The target is a bacteriophage protein, with this sequence: MNVVPITGRRPEEHPKATHLPLCTVLTPELARCLEAVNSATRALRQARIPIEQTSVLDRRLFIREEDSLRLHRHFRKAIRGIRQTTYGMVTVHVVSLLDVDVAWTTPVKEQDQ

The starting nanobody, numbered sequentially along its chain, is: DVQLQESGGGSVQAGGSLTLSCTASGLSLYRMPTGWYRQAPGKERELIATIGPQGTPAYKDSVQGRFIITRDNTGDNTKSTVTLQMNRLKPEDTAVYYCNTFNPLRLKETWGQGTRVTVSS

This is the structural model for those sequences.
Amino acid sequence: MNVVPITGRRPEEHPKATHLPLCTVLTPELARCLEAVNSATRALRQARIPIEQTSVLDRRLFIREEDSLRLHRHFRKAIRGIRQTTYGMVTVHVVSLLDVDVAWTTPVKEQDQ
Amino acid sequence: DVQLQESGGGSVQAGGSLTLSCTASGLSLYRMPTGWYRQAPGKERELIATIGPQGTPAYKDSVQGRFIITRDNTGDNTKSTVTLQMNRLKPEDTAVYYCNTFNPLRLKETWGQGTRVTVSS
Repeated sequence: MNVVPITGRRPEEHPKATHLPLCTVLTPELARCLEAVNSATRALRQARIPIEQTSVLDRRLFIREEDSLRLHRHFRKAIRGIRQTTYGMVTVHVVSLLDVDVAWTTPVKEQDQ
Repeated sequence: DVQLQESGGGSVQAGGSLTLSCTASGLSLYRMPTGWYRQAPGKERELIATIGPQGTPAYKDSVQGRFIITRDNTGDNTKSTVTLQMNRLKPEDTAVYYCNTFNPLRLKETWGQGTRVTVSS
């Protein structure tokens, strides 16, 4: 086990809270996340939308900004939960779709401040 | 733990050029939105240039045409460097320059420690 504690706490230690997967058991929670992500991934591939990054545990798929219109066109009736959040230099757009979040970023311009 | 390291700062006379570089330990900057901020003495930190996941640059008006942000992927995209080429420097460009990247999987920004740029008259 190549576990390294990933805590910002100076005196406290909880080395068990690692991101490393459990060695032998697929938890029911992880299994549900994988099922949702795999189903959504297949649907996006059928719509010819490449997936740039995937977070299985967060059920989040990132796509290119240029594919967001194709996402809307193909899944208009299924898209829910539309939101935008700005993190400094980017705005993250998120929609809920097929039990996952699908997201992309756009740049923040100076005059959009 | 992810750390960004800026390099390339220093002193130069007005009209000169400097190249800043940003690299990361613990992750690659490949396809991560990355940008440069600067903070002059007594001023608020300001965003001056960004490069998107697909390489599209954007600039604050005060540096447009003088500064060029690029991302260079080394090898098989496991190590990427983001560079800020600063040309025709002016004394008002004097500041500490910070690299910042956004991790879309964790929805989290990471900051470098900064590199000082001084432009003398």

All structures and binding changes here come from a model's predictions for each variant, not from measurement.

The first candidate is E109Q, in the binder's CDR3, and it seems to enhance predicted affinity. The glutamate rests against the target's Y87, and so does the glutamine, so the contacts alone don't explain the gain. The two are nearly the same shape, which suggests that this spot prefers a neutral amide to a negative charge. We keep E109Q.

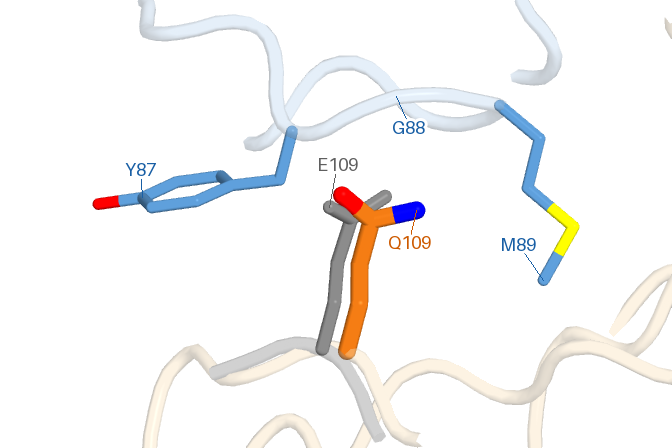
E109Q near target Y87, G88 and M89, with the old side chain in gray, the new one in orange and the target's residues in blue. Dashes in these pictures mark polar contacts in a single prediction; a bond that most other predictions lack is treated as absent in the text.

What L107V does, basically, is reduce predicted binding, and by a lot. This CDR3 leucine lies against the target's R60 and Y87. Valine, a carbon shorter, keeps Y87 but loses R60, and over in CDR2 the binder's Q54 comes away from target R64. Reach probably matters here, and the leucine stays.

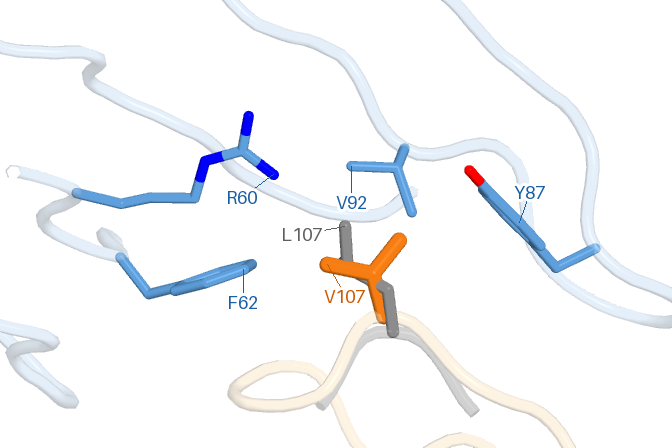
L107V with target R60, F62, Y87 and V92.

Here is the call for P104R, also in CDR3: predicted binding is up. Proline simply sits against the target's F62. Arginine keeps that contact, forms a salt bridge with target E52, hydrogen-bonds to Q53, and lies along Q53 and T105. The binder's Q54 also gains a hydrogen bond to E52. Arginine seems to suit this mixed patch, with a long stem for packing and a charged tip for the acid. P104R joins E109Q in the best design so far.

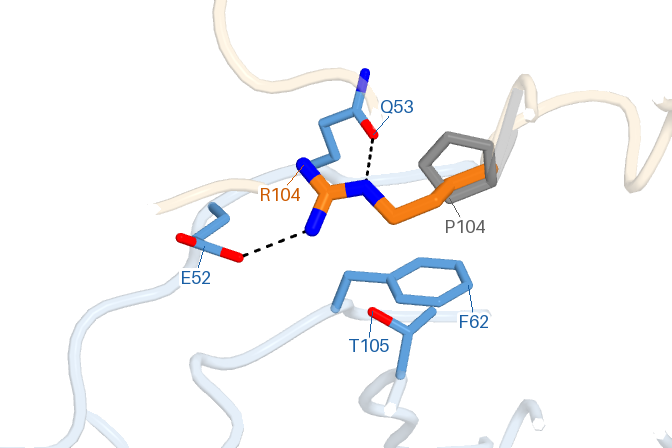
P104R with target E52, Q53, F62 and T105.

Against the target, the T34S/R104K/L107A candidate is predicted to perform far worse than the best design so far. In CDR1, position 34 only grazes target M89, as threonine or as serine. Lysine at 104 keeps the salt bridge to target E52 but loses the hydrogen bond to Q53 and the contact with T105, while alanine at 107 falls short of target R60. Elsewhere, the binder's L105 picks up target F62, and its Q54 loses the bond to E52. Both CDR3 mutations look costly, but we can't divide the blame among changes made together.

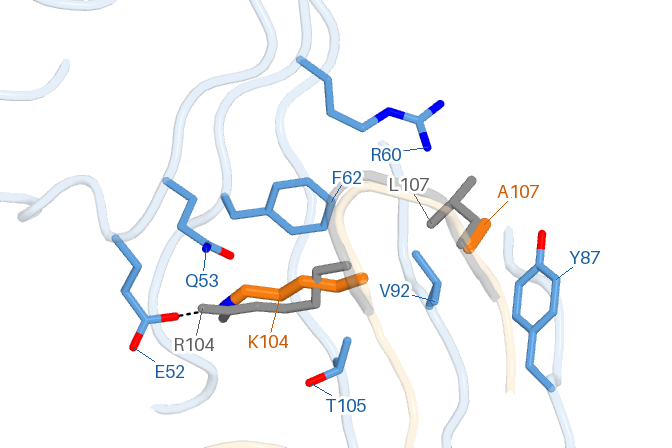
R104K and L107A with target E52, Q53, R60, F62, Y87, V92 and T105.

With Q109F, the binder appears in the model to bind the target much less tightly. By now the glutamine only brushes target Y87, G88 and M89, whereas phenylalanine presses against Y87, M89 and V90. That sounds attractive, but look at the rest of the binder. L107 loses target Y87, R104 gives up target T105 as F102 gains it, and Q54 moves its hydrogen bond from target E52 to E66. The ring may be making room for itself at its neighbours' expense. We stay with glutamine.

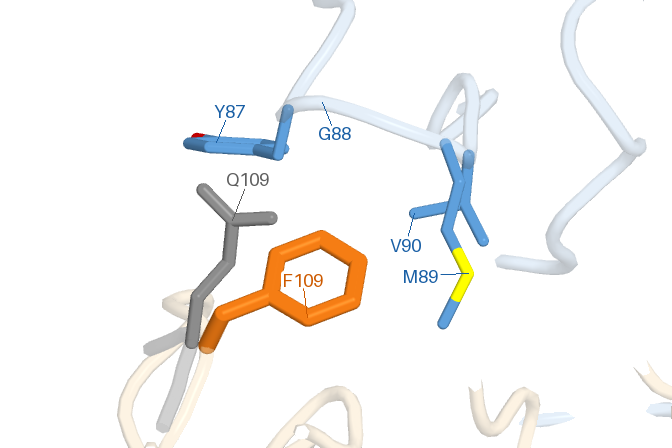
Q109F with target Y87, G88, M89 and V90.

Were the binder to take on P53V, in CDR2, the expected result would be no real change in binding. Proline and valine both just skim the target's E52 and T105, so there seems little to win or lose. The mutation is set aside.

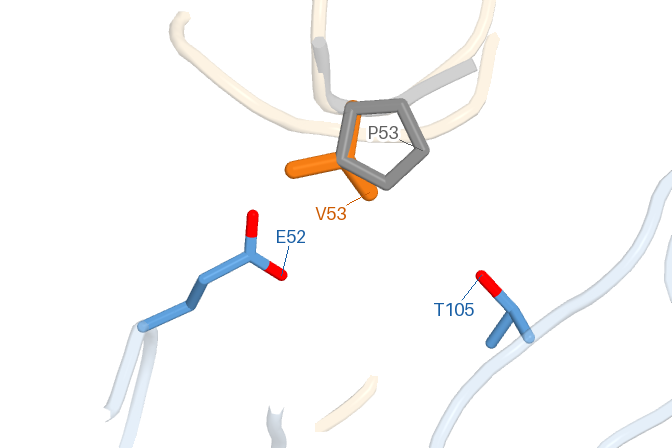
P53V with target E52 and T105.

T50D/R104W/Q109Y seems to diminish predicted affinity severely. Beforehand, T50 in CDR2 rests on target M89, R104 holds target E52 and Q53, and Q109 hardly meets the target. Afterward, the model cannot place the binder with any confidence, so we have no new contacts to trust. An acid beside a methionine, a lost positive charge and two bulky rings could all hurt, but this candidate can't tell us which does.

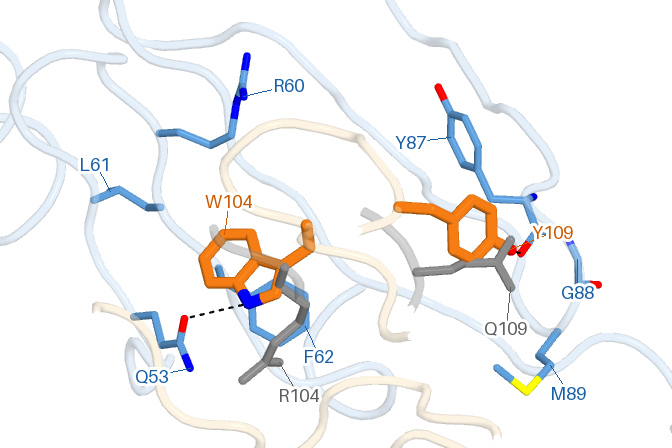
R104W and Q109Y with target Q53, R60, F62, Y87 and M89.

What L105I does, basically, is reduce modelled binding. This CDR3 leucine lies against the target's Q53 and S55. Isoleucine keeps Q53 and trades S55 for F62. The two side chains have the same atoms, so shape is the likely issue: a branch next to the backbone may fit this surface less well. Leucine remains.

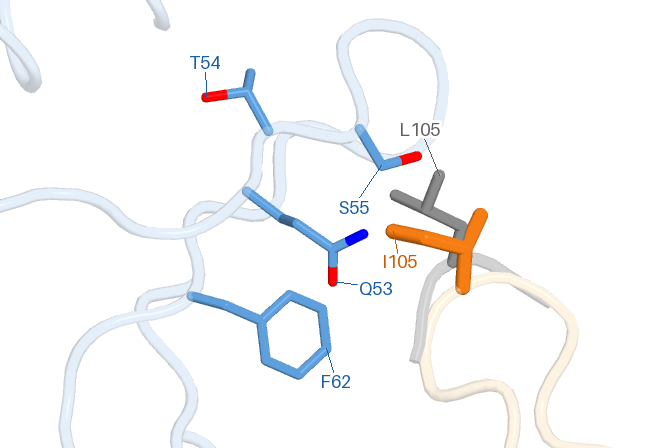
L105I with target Q53, T54, S55 and F62.

Here is the call for L107T: computed binding is down. Like valine, threonine holds on to target Y87 and lets go of R60. The binder's R104 also loses target T105, while its L105 gains F62. Again a short side chain seems to serve poorly, although the contacts don't make clear why threonine costs less than valine.

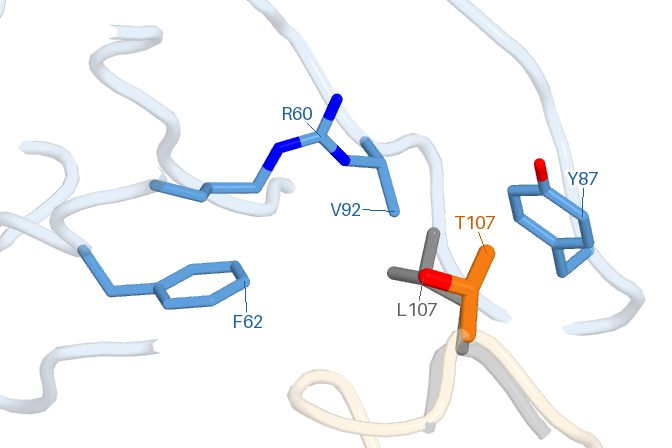
L107T with target R60, F62, Y87 and V92.

Against the target, the R31Y/P53V/P57T candidate is predicted to perform better than the best design so far. In CDR1, R31 has a salt bridge with target E52. Tyrosine gives that up, hydrogen-bonds to the backbone of E52, and settles against E52 and Q53. In CDR2, V53 only grazes E52, and position 57 has no lasting contact before or after.

With R104 already pairing with that acid, a ring that packs and donates a hydrogen bond may be more useful than a second positive charge. P53V made little difference alone, so tyrosine is a plausible explanation, but no candidate isolates it. All three mutations go forward.

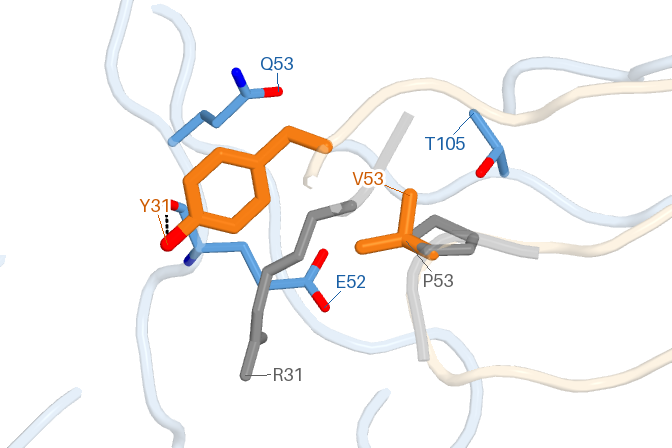
R31Y and P53V with target E52, Q53 and T105.

With L107M, the modelled binder appears to bind the target about as tightly. In the current design, leucine's one steady partner is target Y87, and methionine touches both Y87 and V92. A long, flexible hydrophobic chain seems to be an adequate substitute where the shorter ones were not. The added contact brings no clear benefit, though, so we keep leucine.

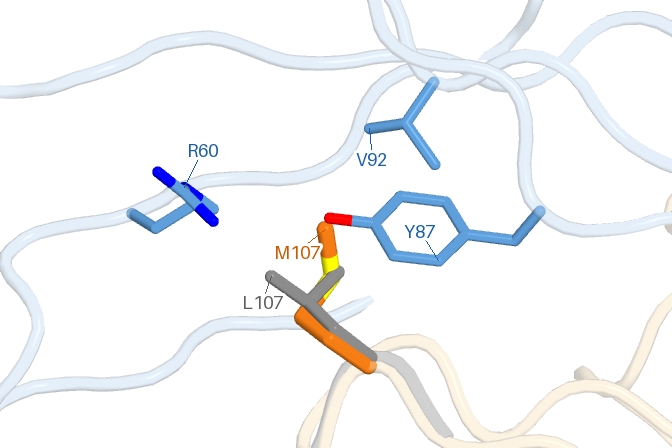
L107M with target R60, Y87 and V92.

Were the binder to take on G52A, predicted binding would stay much as it is. This CDR2 position makes no consistent contact with the target, with or without the methyl group. The binder's framework residues K60 and S62 lose contacts with target D112 at no evident cost, which hints that those contacts contribute little. Glycine stays.

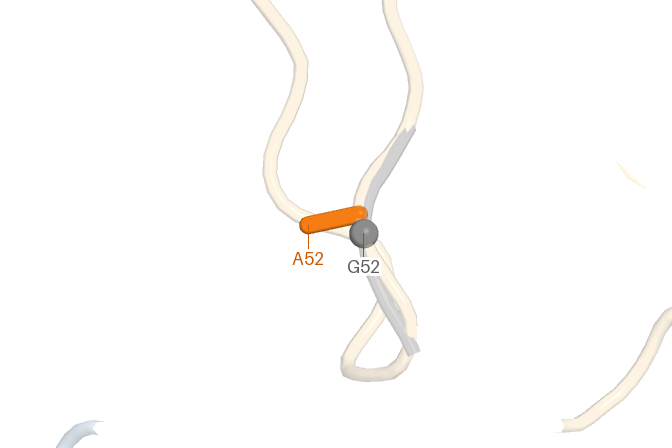
G52A, with no target residue close enough to be drawn.

M32N/Q54S/A58N seems to leave predicted affinity intact. Position 32, in CDR1, has no stable contact either way. Serine at 54 gives up glutamine's hydrogen bond to target E52 and its packing against R64, and merely brushes E66. Asparagine at 58 finds target P107, which alanine didn't reach.

Other contacts shift too. The binder's R104 adds packing against E52, and its D61 gains a backbone hydrogen bond to target E110, though that brings two acids close. Some contacts with target D112 and S55 disappear. These gains and losses may cancel, or may each be small, and none of the mutations is kept.

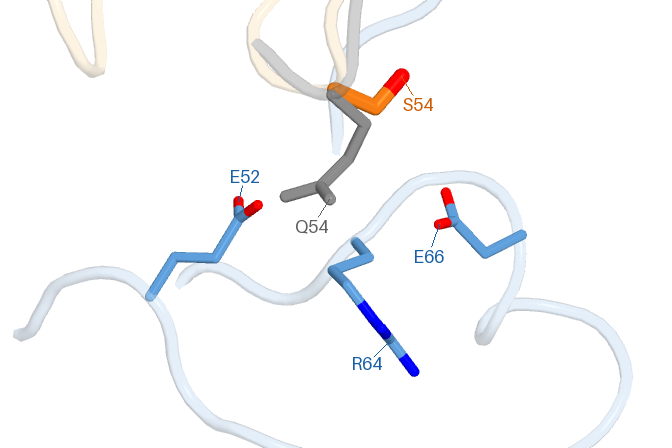
Q54S with target E52, R64 and E66.

What R104Q does, basically, is cut predicted binding sharply. Glutamine still hydrogen-bonds to target Q53 and rests against F62, but the salt bridge with E52 and the contact with T105 are gone. The binder's Y31 also stops packing against E52, and its Q54 loses the hydrogen bond there. So the arginine appears to anchor a whole cluster of contacts around that one acid, and it stays.

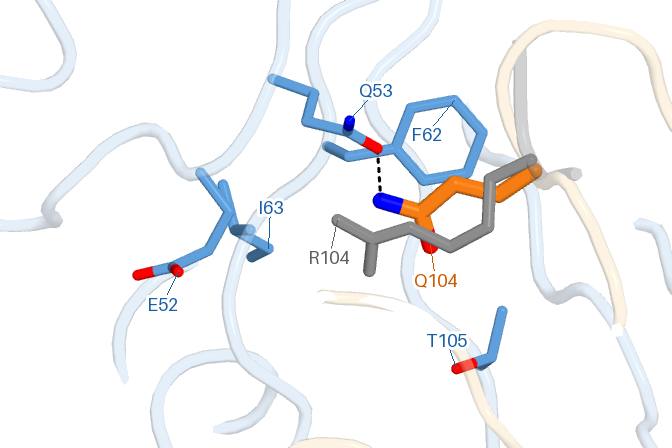
R104Q with target E52, Q53, F62, I63 and T105.

Here is the call for M32N/L107M/K108E: predicted binding is down. N32 comes just within touch of target Q53, M107 again adds target V92 to Y87, and position 108 in CDR3 has no regular partner as lysine or glutamate. The binder's K60 and S62 lose contacts with target D112. The first two mutations were tolerated in separate candidates, so we might suspect the charge reversal at 108. It could also be the combination, and the contacts don't settle the matter.

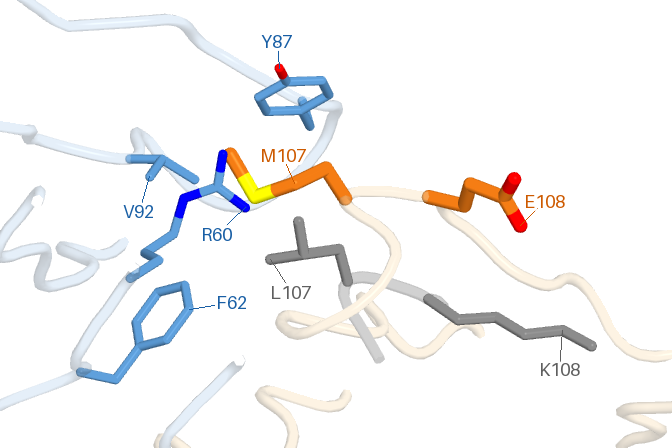
L107M and K108E with target R60, F62, Y87 and V92.

Against the target, A58N on its own is predicted to perform on par with the best design so far. Alanine at this CDR2 position has no lasting contact, and asparagine once more reaches target P107. That extra touch apparently adds little, and the mutation is not taken up.

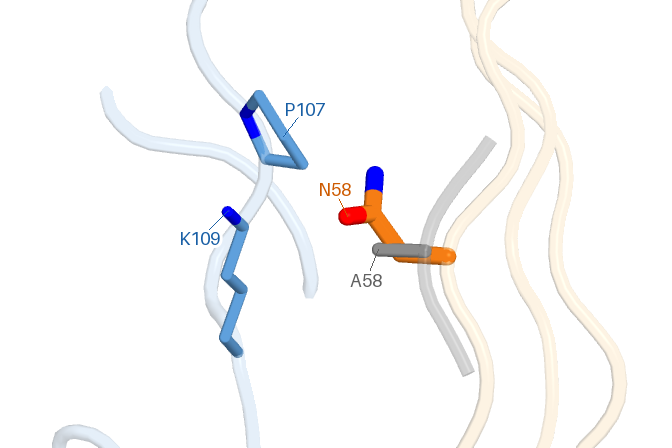
A58N with target P107 and K109.

The best design overall therefore carries R31Y/P53V/P57T/P104R/E109Q. It is predicted to bind far better than the starting nanobody, and the model is confident of its interface.

Its sequence is: DVQLQESGGGSVQAGGSLTLSCTASGLSLYYMPTGWYRQAPGKERELIATIGVQGTTAYKDSVQGRFIITRDNTGDNTKSTVTLQMNRLKPEDTAVYYCNTFNRLRLKQTWGQGTRVTVSS

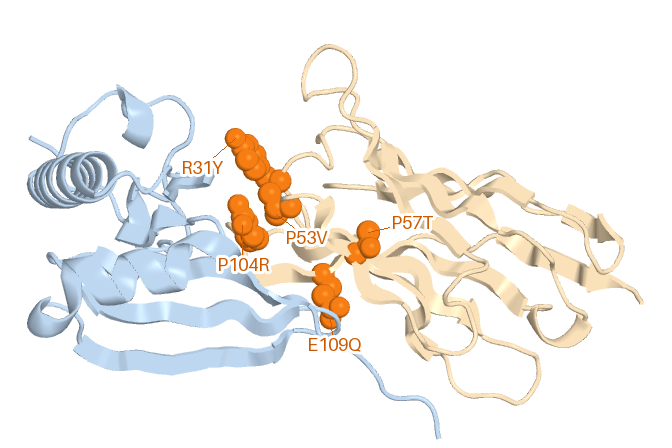
The whole final complex, with the target in pale blue, the binder in pale orange and the side chains that differ from the start as orange spheres.

So what does this target want from a binder? The predictions favor, first, a cluster of contacts around its E52 and Q53. On the binder, that means arginine at 104, supplying charge, hydrogen bonding and packing together. Tyrosine at 31 and glutamine at 54 accompany it, although the tyrosine was never tested alone and the glutamine looks replaceable.

Second, they favor hydrophobic cover for the target's Y87, M89, V90 and V92. Binder position 107 does best with a long nonpolar side chain, leucine or methionine. The binder's F102, P33, L47 and T50 cover the rest, though none was mutated by itself. Also in CDR3, the model prefers leucine to isoleucine at 105, and neutral glutamine at 109.

The predictions argue against short side chains at 107, removing the charge at 104, and an aromatic ring at 109. They also caution against chasing contacts for their own sake: a new touch at target P107 or V92 leaves predicted binding flat, and new packing that displaces established contacts can come with a large loss.